# Fitting a nanobody to a Sphingomonas Rap1a domain

A tyrosine on one of the target's helices offers a binder two things: an aromatic ring to lean against and a hydroxyl for hydrogen bonding. Nearby lie hydrophobic side chains, mixed with polar and charged ones. The target is a Rap1a immunity protein domain-containing protein from Sphingomonas, and the sequence here may be just one domain of it.

Target sequence: MGAVVLTGGALLDDCRAKGSRRERCEAYVHGVIDATTTLAQSAGGNLLCIPTSATMDQIVGSVAGFIASAPAERHMTASSLSIYALQRAYPCPE

Starting nanobody: QVQLVESGGGLVQVGGSLRLSCVVSGSVSNILFMGWYRQAPGKRREMVADILIDGLTFYAGSVKGRFTISRDNAKKTSYLQMNNVKPEDTGVYYCRLVAVVQYWGQGTQVTVSS

This is the structural model for those sequences.
Amino acid sequence: MGAVVLTGGALLDDCRAKGSRRERCEAYVHGVIDATTTLAQSAGGNLLCIPTSATMDQIVGSVAGFIASAPAERHMTASSLSIYALQRAYPCPE
Amino acid sequence: QVQLVESGGGLVQVGGSLRLSCVVSGSVSNILFMGWYRQAPGKRREMVADILIDGLTFYAGSVKGRFTISRDNAKKTSYLQMNNVKPEDTGVYYCRLVAVVQYWGQGTQVTVSS
């Protein structure tokens, strides 16, 4: 059996919670950023350009805010919604 | 190598219509979304419309109701239908494709004249 894929709705619930559930949201988003950065660099490019001054609260806020604004799409994978939200919030220059 | 080639730009009168096309050449797998962005003189490049692999679309507020993004997966093409164009729609329009990395086209000029 393959890995259970987290939905955007489930991620949003974690991001709105307190304590360990919030920490799980933060770790998930951090993992998405790390994995996409690694894959993009291995392909000779960039996908996300997050400034070093950005806080995790700001980054999560971008992801959670986007998922909240798109309720019909909360069934999609948390990773796809996170990537799209982060691309909108932190695009790389041309 | 992957290339995005825009076409359909040009001069259009206020209130008119124009259809932009973006053809993807080369092999690219695992496309997440495609989009259209524009850059007006003296301004930053801004999102106009995005279309995700499942067909979900997003639009900038300034173009919602006037522009429509669509995709033909068999032809590896995205389209931007621009209706009721306004002078503020003038700019260079860029096709964008996001997979593992992002790809941009060279841009096509759209000029709205009164």
């Amino acid at each position: 059996m393959g890995a259970v894929v987290l939905t955007g709705g489930a991620l949003l619930d974690d991001c709105r919670a307190k304590g360990s559930r919030r920490e799980r949201c933060e770790a998930y988003v951090h993992g998405v950023i790390d994995a996409t950065t690694t894959l993009a660099q291995s392909a000779g490019g960039n996908l996300l350009c997050i400034p070093t001054s950005a806080t995790m609260d700001q980054i999560v806020g971008s992801v959670a805010g986007f998922i909240a604004s798109a309720p019909a799409e909360r069934h999609m994978t948390a990773s796809s919604l996170s990537i799209y939200a982060l691309q909108r919030a932190y695009p790389c220059p041309e | 190598q992957v290339q995005l080639v825009e076409s359909g730009g040009g001069l259009v009168q206020v209130g008119g219509s124009l259809r932009l096309s973006c053809v993807v050449s080369g092999s690219v797998s695992n496309i997440l979304f495609m989009g259209w962005y524009r850059q007006a003189p003296g301004k930053r490049r801004e999102m106009v419309a995005d279309i995700l692999i499942d067909g979900l679309t997003f639009y900038a507020g300034s173009v919602k109701g006037r522009f429509t993004i669509s995709r033909d997966n068999a032809k590896k093409t995205s389209y931007l239908q621009m209706n009721n164009v306004k002078p503020e729609d003038t700019g260079v329009y860029y096709c964008r494709l996001v997979a593992v990395v992002q790809y941009w086209g060279q841009g096509t000029q759209v000029t709205v004249s009164s």

Every structure and every effect on binding described here is predicted by computation, not measured. Residues are numbered sequentially along each chain, without an antibody numbering scheme.

That tyrosine is the target's Tyr84, and at the start the nanobody surrounds it with Phe33 from the CDR1 loop and Asp50, Leu52 and Phe58 from CDR2. CDR3 reaches the target's Leu39, Ala40 and Gly45, while the framework meets its Glu94. A script picks the changes, always in the nanobody, and each mutant is built from and compared with the incumbent, the best design so far.

## The Tyr84 hydroxyl and the CDR3 patch

What does Asp50Lys do in CDR2, where the aspartate lies against the target's Tyr84 and hydrogen-bonds to it? Predicted affinity falls steeply, and the starting design stays. The mutant cannot be placed reliably on the target. Lysine is longer, opposite in charge and unable to accept a hydrogen bond with its side chain, and any of these could be responsible.

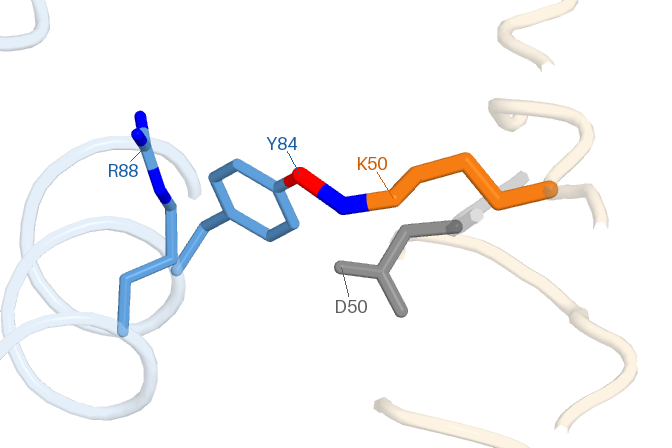
Asp50Lys beside the target's Tyr84 and Arg88, with the old side chain in gray, the new one in orange and target residues in blue. Throughout, dashed lines are the polar contacts of just the one model drawn; the description keeps to bonds found in a majority of the models.

How do Val100Ala and Val101Ile fare together in CDR3? Val100 touches the target's Leu39, and Val101 its Ala40 and Gly45. The mutant ranks higher and becomes the incumbent. Both positions keep their partners, and the nanobody's Val98 gains contact with the target's Leu47. Redistributing bulk may seat the loop better, though neither change can be credited alone.

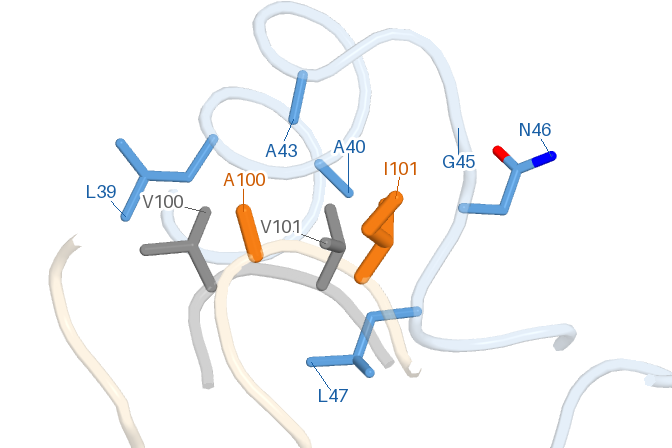
Val100Ala and Val101Ile among the target's Leu39, Ala40, Ala43, Gly45 and Leu47.

What about Val98Thr, at the CDR3 valine that now rests on the target's Leu47? The ranking is essentially unchanged, so valine stays. Threonine only grazes Leu47, while the nanobody's Gln102 picks up a hydrogen bond to the target's Gln87. Swapping a methyl for a hydroxyl preserves the branched shape, which may be why it is tolerated.

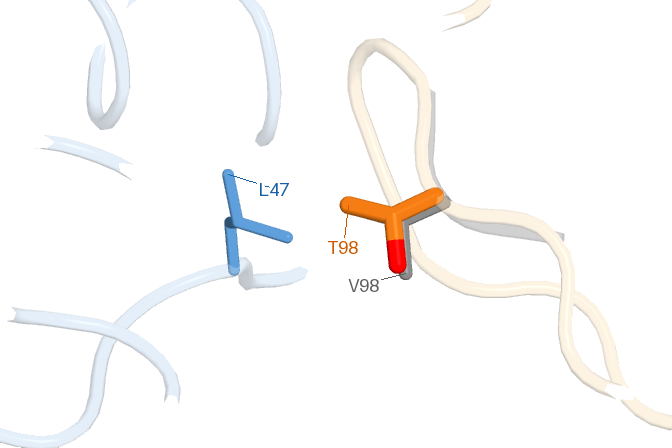
Val98Thr next to the target's Leu47.

## The flanks, from Glu73 to Leu39

What happens with Leu56Ser, where a CDR2 leucine lies against the target's Glu73? This is a better predicted binder, and it takes over as incumbent. Serine still touches Glu73, and the nanobody's framework Arg45 gains a salt bridge to the target's Glu94. A compact side chain probably sits more easily beside the charged glutamate than a bulky, greasy one.

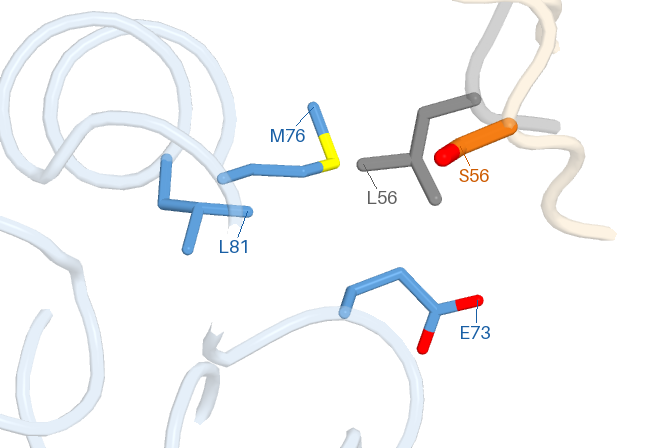
Leu56Ser with the target's Glu73, Met76 and Leu81.

How does CDR3 respond to Ala100Leu, which enlarges the residue touching the target's Leu39? Predicted affinity falls, and alanine is retained. Leucine reaches the target's Ala43 as well as Leu39, and the nanobody's Trp104 gains contact with the target's Glu94. These added contacts do not explain the loss, though the loop may have trouble accommodating the bulk.

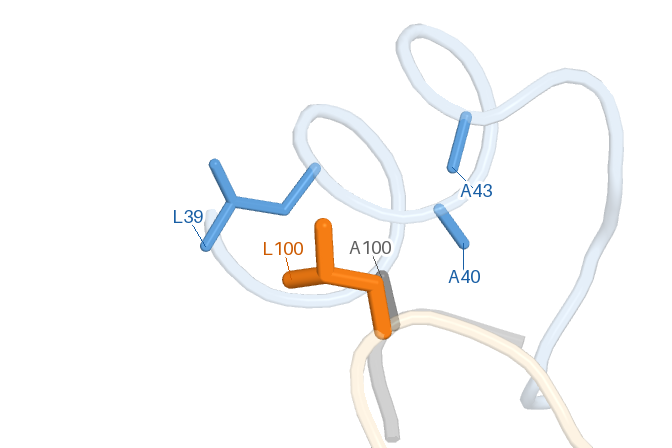
Ala100Leu beside the target's Leu39, Ala40 and Ala43.

What does an added hydroxyl do in Phe58Tyr? This CDR2 phenylalanine nestles among the target's Phe66, Ala70, Glu73 and Tyr84. The mutant ranks lower and is set aside. Tyrosine keeps Phe66 and Tyr84 but loses Ala70 and Glu73, while the nanobody's Trp104 again meets the target's Glu94. The ring may shift to avoid burying its polar tip.

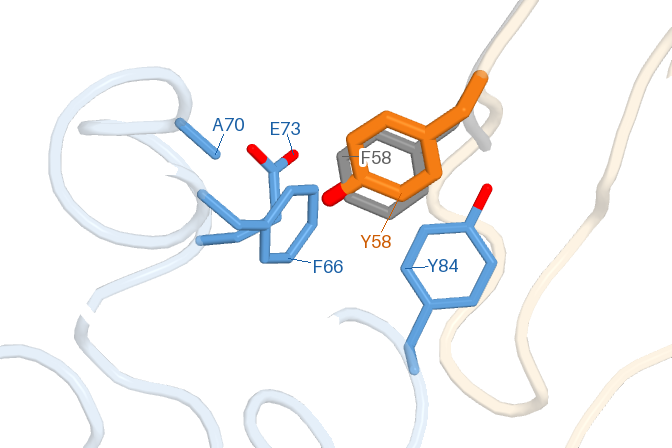
Phe58Tyr among the target's Phe66, Ala70, Glu73 and Tyr84.

What comes of Gln102Trp, at a CDR3 glutamine that only brushes the target's Leu47, Gln87, Cys92 and Pro93? The result is a poorer predicted binder, so glutamine stays. Tryptophan presses against Leu47, Cys92 and Pro93 and hydrogen-bonds to the backbone of the target's Asn46, which the nanobody's Ile101 now touches too. However, the nanobody's Val98 loses Leu47, and its Arg45 loses the target's Glu94. The large ring seems to make its contacts at the expense of existing ones.

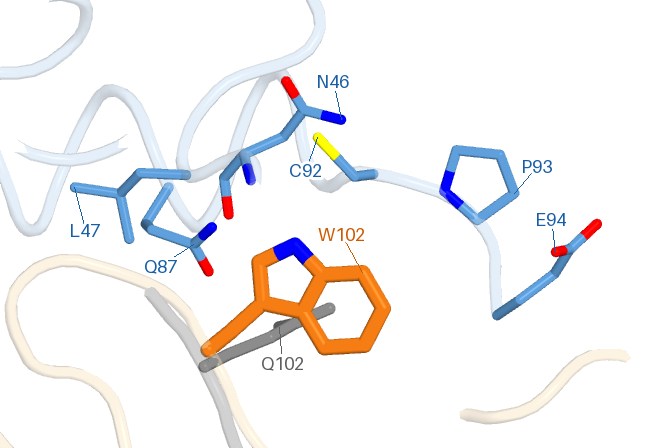
Gln102Trp with the target's Asn46, Leu47, Gln87, Cys92, Pro93 and Glu94.

What if Ser56Leu in CDR2 is paired with Ile101Ala in CDR3? The serine touches the target's Glu73, and the isoleucine covers its Ala40 and Gly45. Predicted affinity falls sharply, and neither change is kept. Leu56 still meets Glu73, but the nanobody's Phe58 no longer does, and Ala101 has only a faint contact with the target's Ala43. Leucine at 56 has already ranked below serine, and stripping hydrophobic surface from 101 probably adds to the cost.

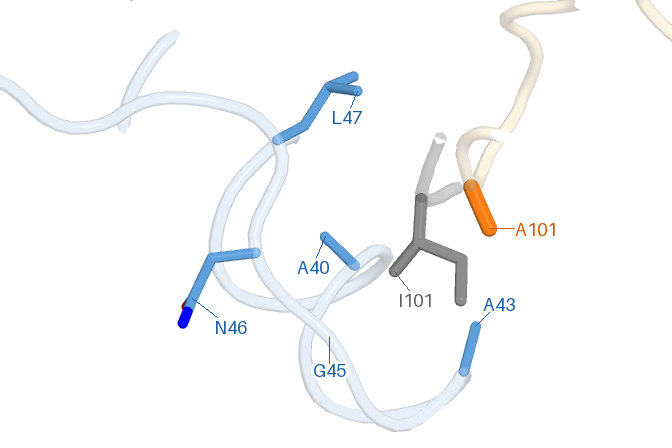
Ile101Ala near the target's Ala40, Ala43, Gly45, Asn46 and Leu47.

## Around the Tyr84 ring

Where do Leu52Val and Ala99Asp take the design? Leu52 in CDR2 spans the target's Met76 and Tyr84, while Ala99 in CDR3 skims its Leu47. The pair ranks lower and is dropped. Val52 keeps Tyr84 but loses Met76, and Asp99 remains at the fringe of Leu47. The nanobody's Asp54 gains a hydrogen bond to the target's Ser80, while framework Arg45 parts from the target's Glu94. Either the shorter reach at 52 or a charge near a hydrophobic residue could be to blame.

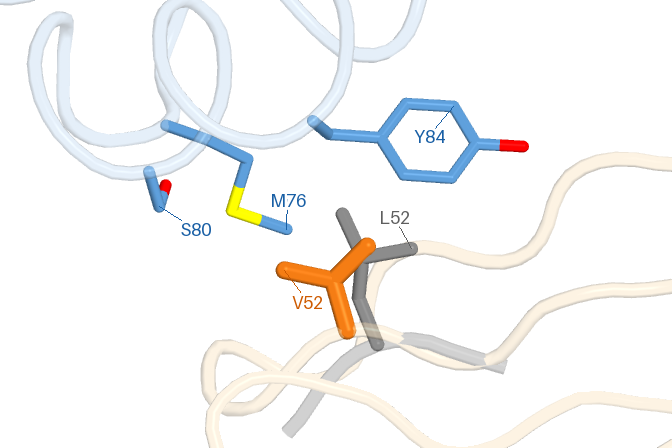
Leu52Val beside the target's Met76, Ser80 and Tyr84.

What is the effect of Phe58Ser, at the CDR2 ring that contacts the target's Phe66, Ala70, Glu73 and Tyr84? The mutant is a far poorer predicted binder, and the incumbent stands. Serine makes only glancing contact with the target's Tyr84 and Arg88. It is most likely too small and polar to replace the ring against the target's aromatic residues.

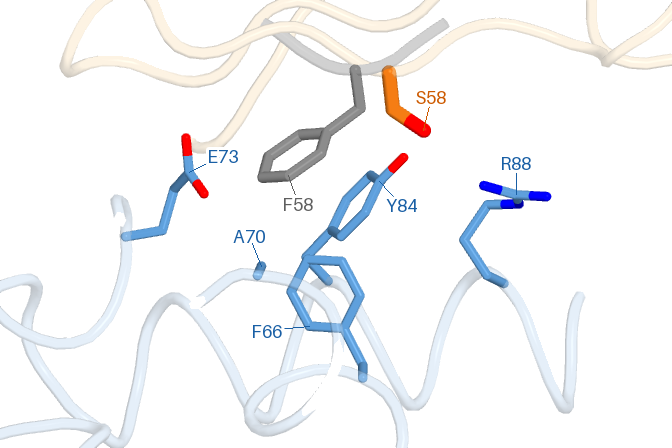
Phe58Ser with the target's Phe66, Ala70, Glu73, Tyr84 and Arg88.

How do Asp50Pro and Asp54Glu play out in CDR2? Asp50 hydrogen-bonds to the target's Tyr84, and Asp54 lies against its Met76. This mutant ranks far lower and is discarded. No dependable bound arrangement emerges, so there are no new contacts to read. Proline removes the hydrogen-bonding side chain and constrains the backbone, a plausible cause, but its effect cannot be separated from the glutamate's.

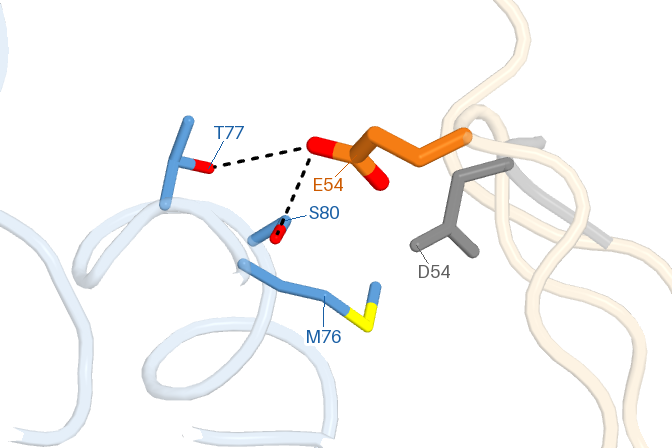
Asp54Glu near the target's Met76, Thr77 and Ser80.

What does Val98Leu bring to the CDR3 position that touches the target's Leu47? Predicted affinity falls, leaving valine in place. Leucine holds on to Leu47 and also reaches the target's Gln87, so lost contact is not the explanation. Since threonine is tolerated here, the position may prefer a short side chain that branches close to the backbone.

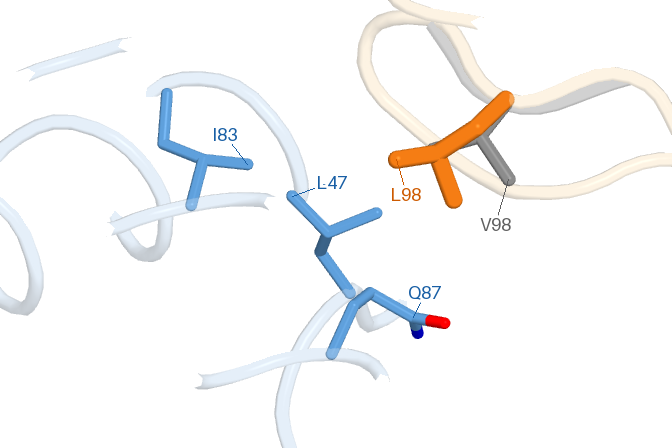
Val98Leu among the target's Leu47, Ile83 and Gln87.

And Phe33Trp, where a CDR1 phenylalanine leans on the target's Tyr84 and Gln87? Predicted affinity rises, making this mutant the incumbent. Tryptophan keeps both partners and adds the target's Ile83. Its broader ring system probably covers more of this face of the helix.

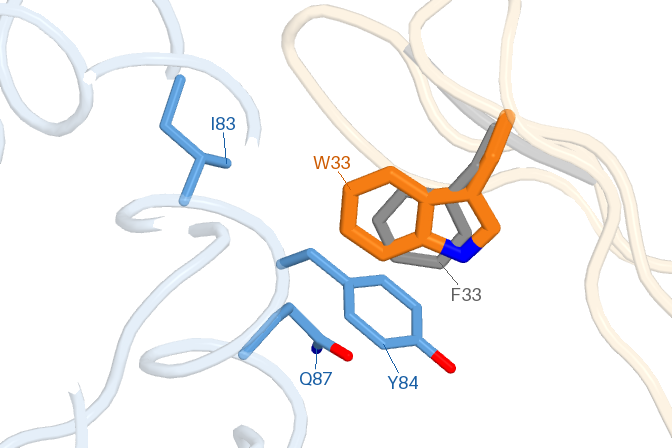
Phe33Trp against the target's Ile83, Tyr84 and Gln87.

How does the same swap go in CDR2, as Phe58Trp? In the incumbent, this phenylalanine touches the target's Phe66, Glu73 and Tyr84. The mutant ranks lower, so phenylalanine remains. Tryptophan retains those partners and adds the target's Ala70, which leaves the decline unexplained by contacts. Taken with the tyrosine and serine results, it suggests a spot closely matched to a plain phenyl ring.

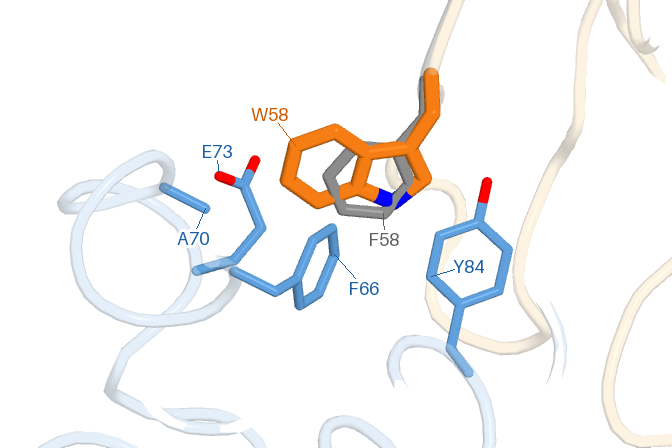
Phe58Trp among the target's Phe66, Ala70, Glu73 and Tyr84.

## From Met76 along the helix to Arg88

What follows from Ser56Val, at a CDR2 serine now in only light contact with the target's Glu73 and Met76? Predicted affinity holds about level, and serine is kept. Valine settles more closely against both, while the nanobody's Asp54 loses Met76, so gain and loss may cancel. With valine matching serine and leucine trailing it, size seems to matter more here than polarity.

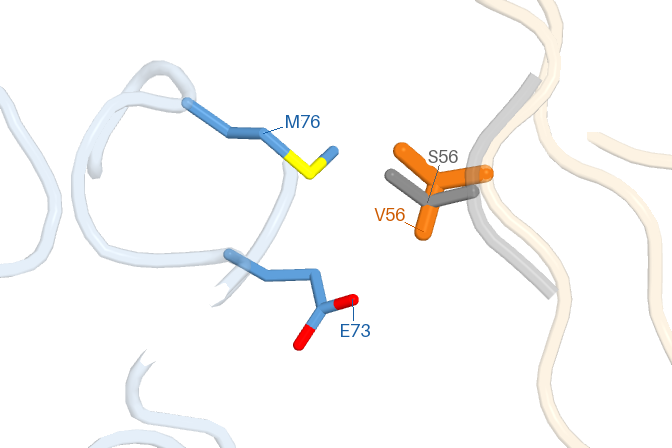
Ser56Val beside the target's Glu73 and Met76.

What do Leu32Met and Arg96Asn do together? Leu32 in CDR1 hardly reaches the target's Ile83, and Arg96 in CDR3 hydrogen-bonds to its Gln87. They give a better predicted binder, and both are carried forward. Met32 rests against Ile83, Asn96 has no consistent partner on the target, and the nanobody's Ile101 gains the target's Ala43. Flexible methionine may fit the helix better, or removing the long arginine may let CDR3 settle, and this mutant cannot tell us which.

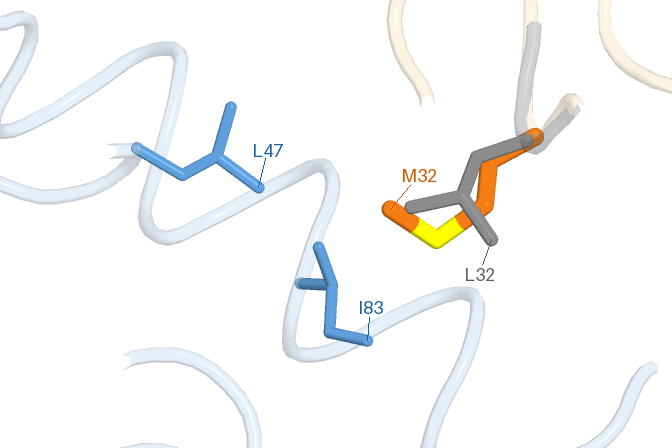
Leu32Met with the target's Leu47 and Ile83.

What happens when Asp54Thr replaces the CDR2 aspartate lying against the target's Met76? The mutant ranks higher and becomes the incumbent. Threonine keeps that contact, and the nanobody's framework Tyr37 gains a hydrogen bond to the target's Arg88. A neutral side chain with a methyl group probably suits methionine better than a carboxylate does. In the starting design Asp54 also sits near the target's negatively charged Glu73, so reduced repulsion may contribute.

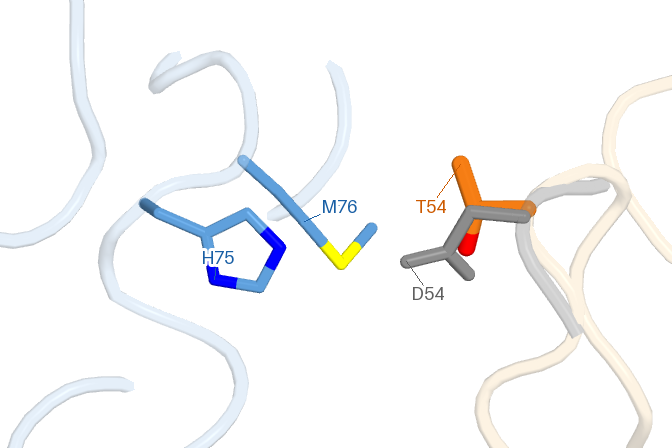
Asp54Thr next to the target's His75 and Met76.

How does Asp50Tyr fare? The CDR2 aspartate touches and hydrogen-bonds to the target's Tyr84, and by now it also forms a salt bridge with the target's Arg88. Predicted affinity falls a long way, and aspartate stays. As with the other mutants at this position, the nanobody finds no convincing placement. A short acidic side chain can serve both the hydroxyl and the arginine, which a bulky neutral ring presumably cannot.

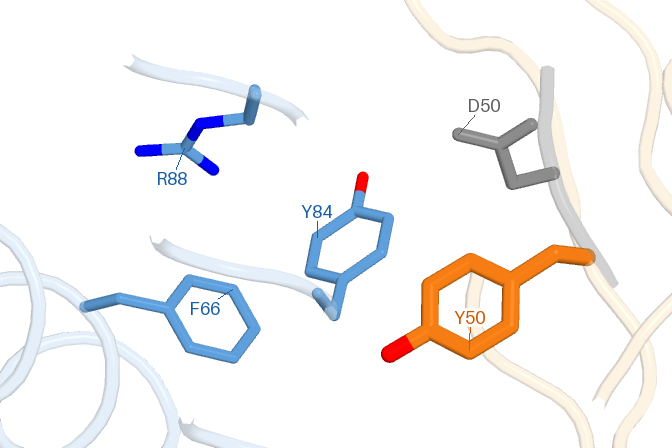
Asp50Tyr with the target's Phe66, Tyr84 and Arg88.

## The whole interface

The best design overall carries Leu32Met, Phe33Trp, Asp54Thr, Leu56Ser, Arg96Asn, Val100Ala and Val101Ile. It ranks far higher than the starting nanobody, and its interface is predicted with confidence.

Final nanobody: QVQLVESGGGLVQVGGSLRLSCVVSGSVSNIMWMGWYRQAPGKRREMVADILITGSTFYAGSVKGRFTISRDNAKKTSYLQMNNVKPEDTGVYYCNLVAAIQYWGQGTQVTVSS

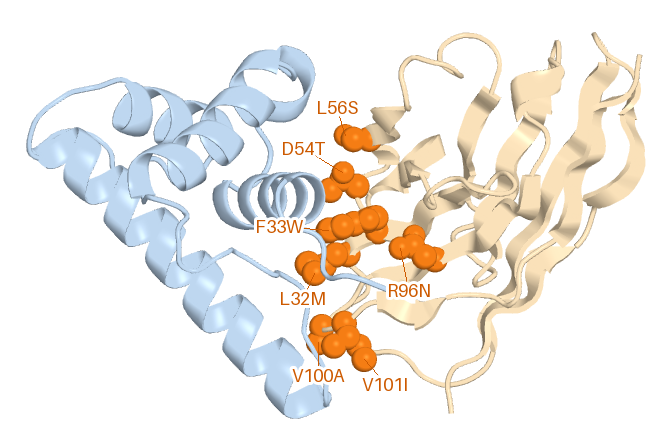
The whole final complex, with the target in pale blue, the nanobody in pale orange and the side chains that differ from the start as orange spheres.

The predictions favor a binder that encloses the target's Tyr84. The nanobody's Asp50 supplies a short acidic partner for that tyrosine and for the target's Arg88. Around it, the preferred rings are a broad tryptophan at 33, extending to the target's Ile83, and a plain phenylalanine at 58, against its Phe66. The nanobody's Leu52 and Met32 add hydrophobic contact, though neither position is tested alone.

Toward the target's Met76 and Glu73, the predictions favor compact, uncharged residues: threonine at 54 and serine or valine at 56. In CDR3 they favor valine or threonine at 98, a small alanine at 100 and, on the evidence of paired changes, isoleucine at 101 over the target's Ala40, Ala43 and Gly45.

The changes to avoid are replacing Asp50 or Phe58, adding bulk at 98, 100 or 102, putting leucine at 56 and, probably, shortening 52 or 101. Several larger side chains touch more of this target yet lower predicted affinity, so each position needs a side chain sized to the surface it faces.